# Nanobody substitutions against UPF0235 protein HED60_04115

Target, UPF0235 protein HED60_04115 from Planctomycetota: MDVKVVPGGSRDQIVGRLGEALKIKVSAPPEGGKANAAVCALLAKTLGVAKRDVQIVAGHSQPNKQVAIRGADSGKIQELLSP

Starting nanobody (numbered sequentially, not by an antibody scheme): QVQLQESGGGLVMTGGSLRLSCAVSGRTSSLSAVAWFRQAPGKEREFVSGMRFSGGIKYSADSVKDRFTISRDKTKNTVYLQMNSLKPEDTAVYYCAAALPRSELDFDELGDFDYWGQGTQVTVSS

Here is the predicted structure of the unmutated complex.
């Protein structure tokens, strides 16, 4: 799953979609891995999986990231990516 | 044109429950999200709970997330806010809002919402 991370939000939320990527705002600063942890926590909660089952696999230091998600319903993932 | 009308407000004791309703009429199929906001006297209007229709994604403010639940009955074009374990600090006018599709919708940005109801008063007494 591709995500575009936008820092400086008031809360962690999915704010939109860019192509097949989710646009995600986070309140955490980008440094120290806090933004990455916030992205994983938000996706885990949204998809109903454990936080450990959501891992960033590419783009750890970039706004464009790839996220691997174990145990999520594929239909629910497709609904998130639907217009 | 979309019209929003809130109902279900009133006076309730601390610890009590209320369910707010927002009747949505007009060109409702064009909407992409709905949310509840509230405004206490002397304070700015603030986000309470909201829902993006795509994916069924729900958000709530931290102060209410264990107590308030947003839901929608699409067949009745009605949005609900179930408010449990009410506290005096929940006293406010509650507003329903709706948004047309947009490239970015931030539930903390009041300007991202295109339609607003008139509000319903909720008063929580000790």

All structures and binding effects here came from computation rather than experiment.

## F107H

F107H in CDR3 gave a large predicted loss. The binder's F107 had hydrogen-bonded to target Q13 through its backbone, and the mutant had no reliable pose. Histidine has the same backbone, so that contact does not explain the result; the phenyl ring may have supported the loop's shape.

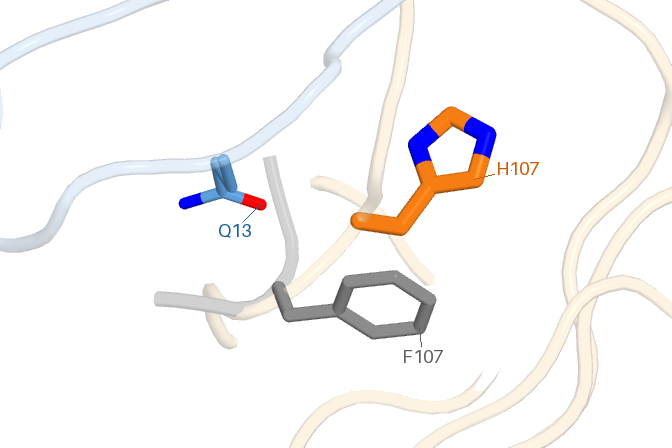
F107H laid onto the earlier pose near target Q13, with the old side chain gray, the new one orange and target residues blue. These views use one predicted model apiece and draw its polar contacts as dashes; the text counts only contacts that most of the models share.

## S103L

Predicted affinity was essentially unchanged with S103L. This CDR3 serine had only grazed target V15, G16, R17 and K23, and leucine likewise just brushed V15, G16 and R17. The starting design remained the current lead.

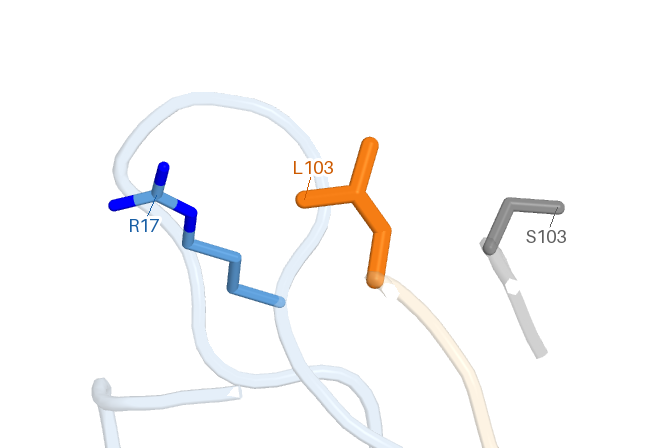
S103L beside target R17.

## E104Q

The CDR3 mutant E104Q was predicted to bind better and became the current lead. Glutamine gave up the salt bridges to target K23 and K25, kept the packing on V15 and hydrogen-bonded to the R17 backbone. Unlike a carboxylate, its amide can donate a hydrogen bond, which may have suited this exposed strand.

Elsewhere, binder S103 paired with the target's R17 backbone, R52 bonded to the I14 backbone and Y59 packed on R11, while I57 left L80.

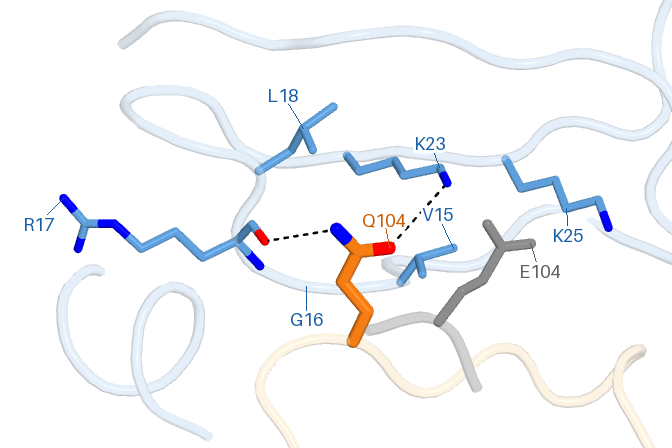
E104Q with target V15, G16, R17, L18, K23 and K25.

## S54H

S54H in CDR2 made no real difference to predicted affinity and was not kept. Serine had scarcely reached target E79 in the current lead, whereas histidine packed against it and formed a hydrogen bond. The added contact brought no evident benefit.

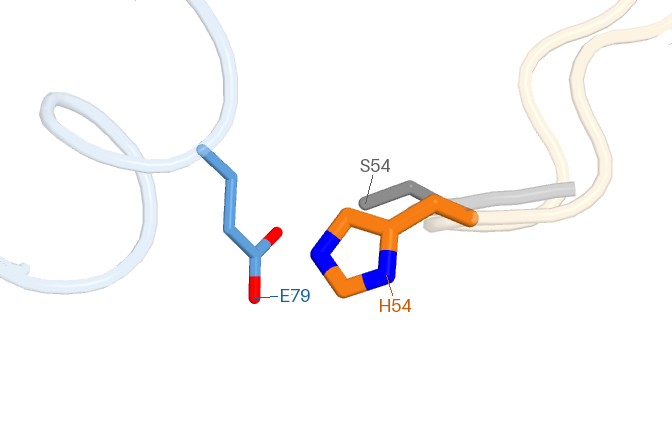
S54H next to target E79.

## D106G

Predicted affinity fell sharply with D106G, and no convincing pose emerged. This CDR3 aspartate had hydrogen-bonded to target Q13 and formed a salt bridge with K25. Glycine removed the carboxylate and probably loosened the loop as well.

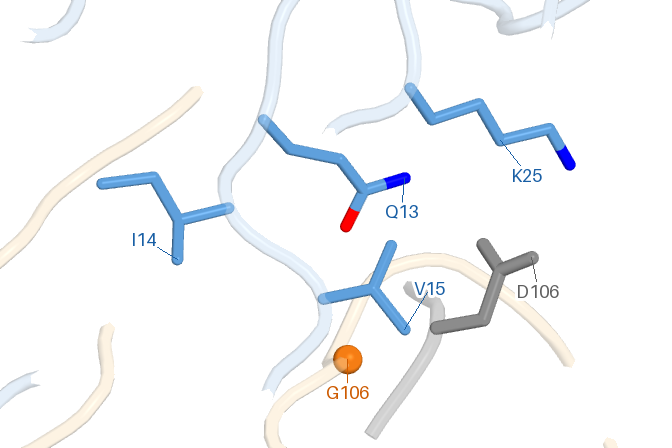
D106G laid onto the earlier pose, with target Q13, I14, V15 and K25.

## G55D and I57L

Together, G55D and I57L in CDR2 made a much poorer predicted binder, with no dependable pose. Binder G55 had lain just within reach of target E79, and I57 had packed on T46. Aspartate may have repelled E79, or leucine may have fitted T46 badly; the pair could not separate these possibilities.

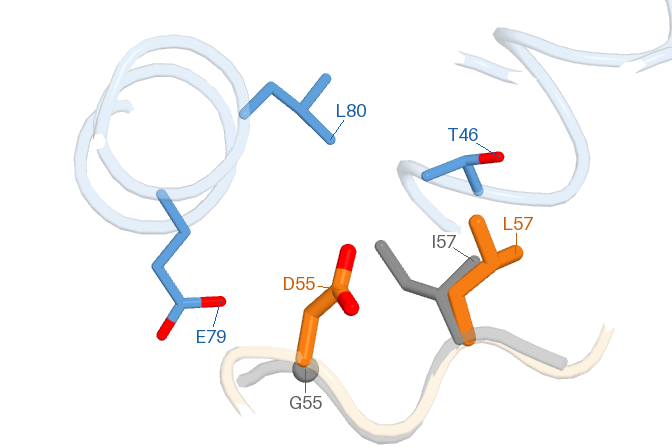
G55D and I57L laid onto the earlier pose, with target T46, E79 and L80.

## Q104F

Q104F was predicted to bind far worse, and its placement was uncertain. Glutamine had packed on target V15 and bonded to the R17 backbone. A phenyl ring cannot make that hydrogen bond and may have been too bulky against the strand.

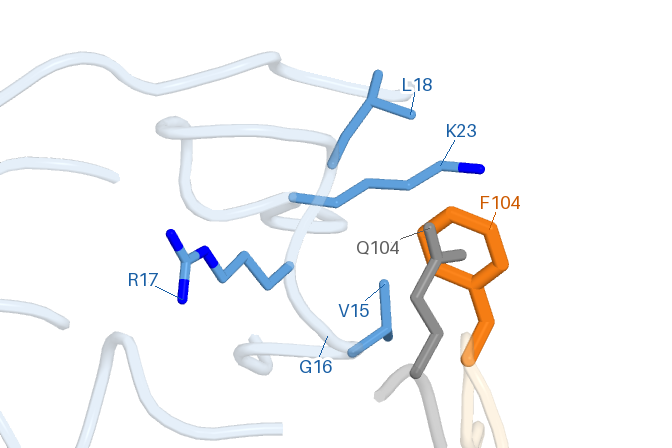
Q104F with target V15, G16, R17, L18 and K23.

## D108S

A large predicted loss followed D108S in CDR3, leaving no trustworthy pose. In the current lead, binder D108 had hydrogen-bonded to target S10 and its backbone and formed a salt bridge with K25. Serine is polar, but likely lacked the reach and charge to serve both partners.

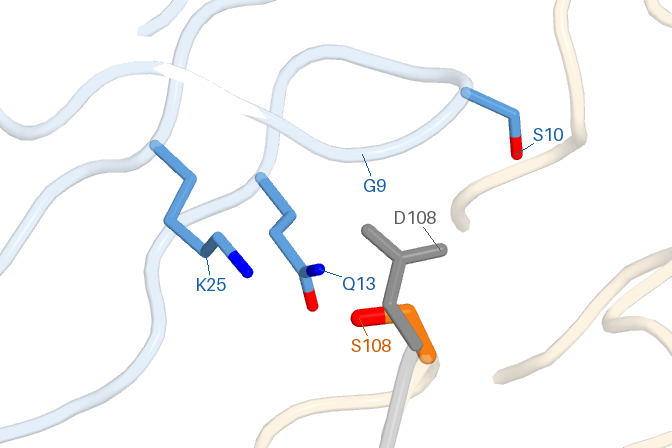
D108S with target G9, S10, Q13 and K25.

## G55L

Predicted affinity rose with G55L, which became the current lead. Where glycine had hardly met target E79, leucine packed on K76, E79 and L80, and binder Q104 also gained packing on target G16. The nonpolar side chain probably covered a helical patch formed by L80 and the carbon stems of the two charged residues.

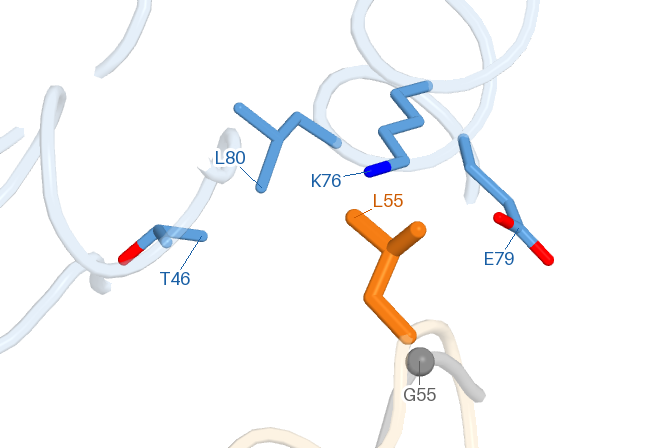
G55L with target T46, K76, E79 and L80.

## Q104W and D106R

Combining Q104W with D106R greatly decreased predicted affinity and left no credible pose. Binder Q104 had contacted target V15, G16 and the R17 backbone, while D106 had engaged Q13 and K25. Tryptophan added bulk, and arginine put a positive charge near K25. Both positions had already proved sensitive, so either substitution could have sufficed.

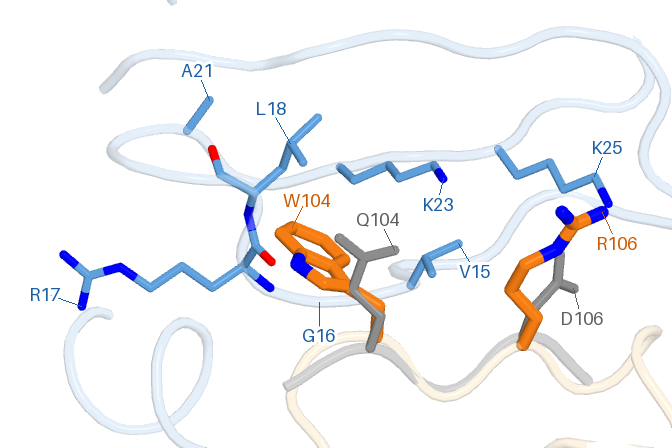
Q104W and D106R laid onto the earlier pose, with target V15, G16, R17, L18, A21, K23 and K25.

## L55E and D108K

The L55E and D108K mutant was a far poorer predicted binder and could not be placed reliably. Glutamate replaced the leucine on target K76, E79 and L80, while lysine replaced the aspartate holding S10 and K25. Each risked repulsion, from E79 and K25 respectively, but their shares of the loss were unresolved.

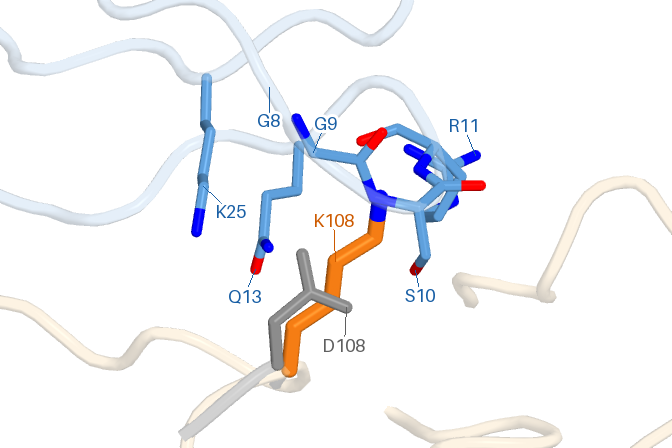
D108K laid onto the earlier pose, with target G8, G9, S10, R11, Q13 and K25.

## S103Y

S103Y produced a predicted gain and was carried forward. Tyrosine kept serine's backbone pairing with target R17 and added packing on R17, S82 and P83. Its long, flat side chain seemed able to span the strand and the target's C-terminal end, which leucine had not done in the starting design.

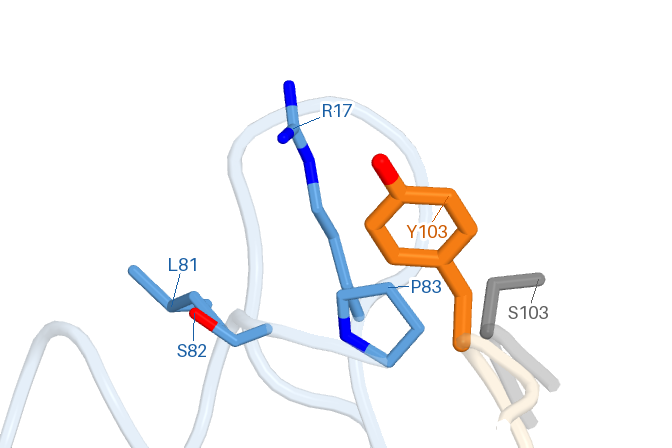
S103Y with target R17, L81, S82 and P83.

## L55M and G111S

With L55M and G111S, predicted affinity increased, making this mutant the current lead. Methionine packed on target K76, E79 and L80 as leucine had, and CDR3 position 111 made no lasting target contact either way. Binder S60 gained a backbone hydrogen bond to target R11, and D108 gained a hydrogen bond to Q13. A more adaptable methionine or a stiffer loop could have helped, but neither substitution was tested alone.

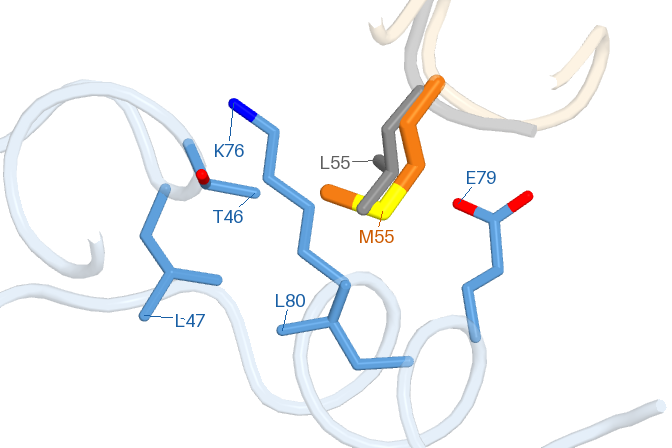
L55M with target T46, L47, K76, E79 and L80.

## S54K and Q104V

S54K with Q104V was predicted to bind worse. Binder S54 had by then formed a hydrogen bond to target E79, whereas lysine only packed there, without a salt bridge. Valine packed on target V15 and L18 but lost glutamine's bond to the R17 backbone. Either missing hydrogen bond might have mattered.

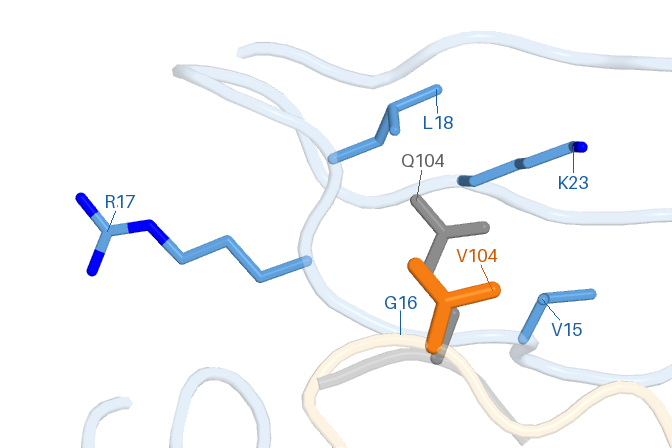
Q104V with target V15, G16, R17, L18 and K23.

## M55L and Y103L

Predicted affinity decreased when M55L was paired with Y103L. Binder L55 covered the same target residues as methionine. L103 kept the backbone pairing with target R17 and the packing on P83, but no longer packed on R17 or S82. That smaller footprint was a plausible cause, though M55L may have contributed.

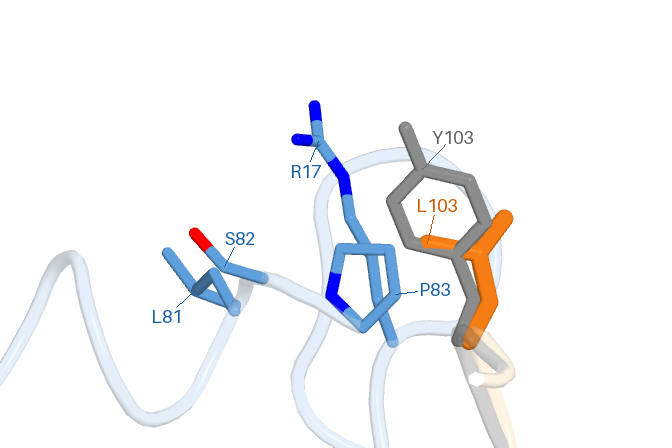
Y103L with target R17, L81, S82 and P83.

## D106G in the current lead

In this background, D106G brought a steep predicted loss, again without a reliable pose. The aspartate had packed on target K25 in addition to its salt bridge there and its hydrogen bond to Q13. The contacts gained elsewhere apparently could not make up for it.

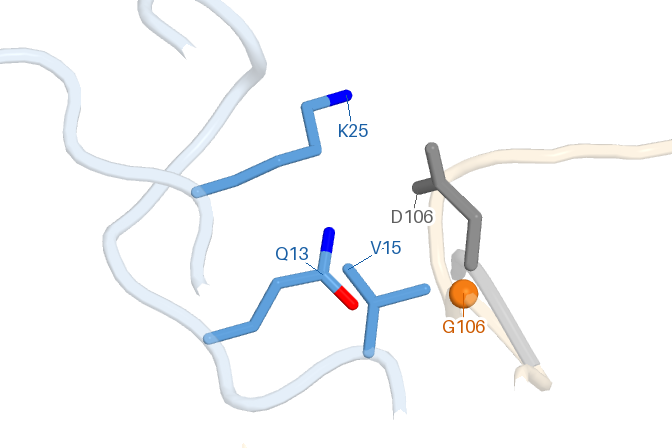
D106G laid onto the earlier pose, with target Q13, V15 and K25.

## D108P

D108P was predicted to bind much worse. Aspartate had packed on target G9 and S10, hydrogen-bonded to S10 and Q13 and paired with K25; proline merely skimmed Q13. Binder S60 and D62 also lost their backbone bonds to target R11 and S10, although M55 gained packing on T46. As with serine and lysine, losing the carboxylate was a likely cause, perhaps compounded by proline's rigid backbone.

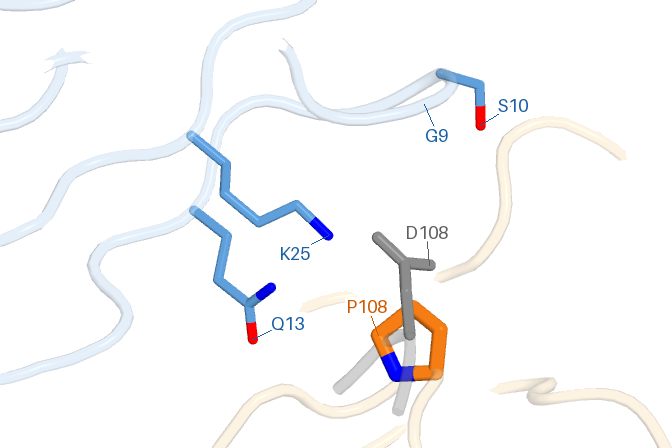
D108P with target G9, S10, Q13 and K25.

## What the predictions favored

The best design carried G55M, S103Y, E104Q and G111S. It was a far better predicted binder than the start, with a confidently modelled interface.

Final sequence: QVQLQESGGGLVMTGGSLRLSCAVSGRTSSLSAVAWFRQAPGKEREFVSGMRFSMGIKYSADSVKDRFTISRDKTKNTVYLQMNSLKPEDTAVYYCAAALPRYQLDFDELSDFDYWGQGTQVTVSS

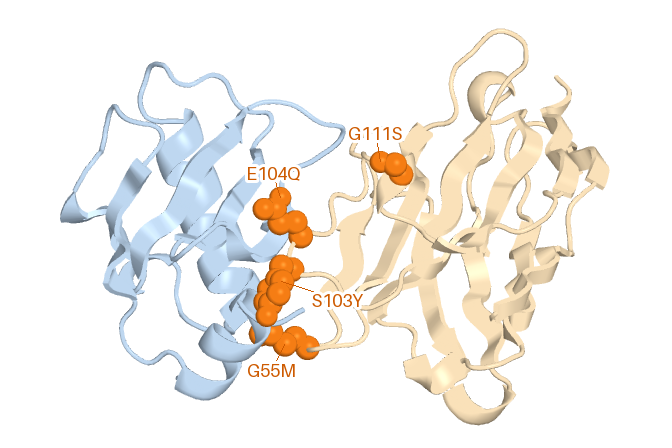
The final complex, with the target pale blue, the binder pale orange and side chains that differ from the start as orange spheres.

The predictions favored a binder that followed the target's Q13 to R17 strand, with backbone hydrogen bonds from Y103, L105 and F107 and support from R52 and Y59. Aspartates at binder 106 and 108 anchored it around target S10, Q13 and K25, while framework S60 and D62 held the S10 and R11 loop.

Glutamine did best at binder 104, plausibly by bonding to the target's R17 backbone. Packing improved with tyrosine at 103, against target R17, S82 and P83, and with leucine or methionine at 55, against K76, E79 and L80. Serine sufficed at 54.

The predictions argued against replacing either aspartate, putting histidine at 107 or placing an aromatic ring at 104. Acidic residues at 55 also looked unfavorable, though they were tried only alongside other substitutions.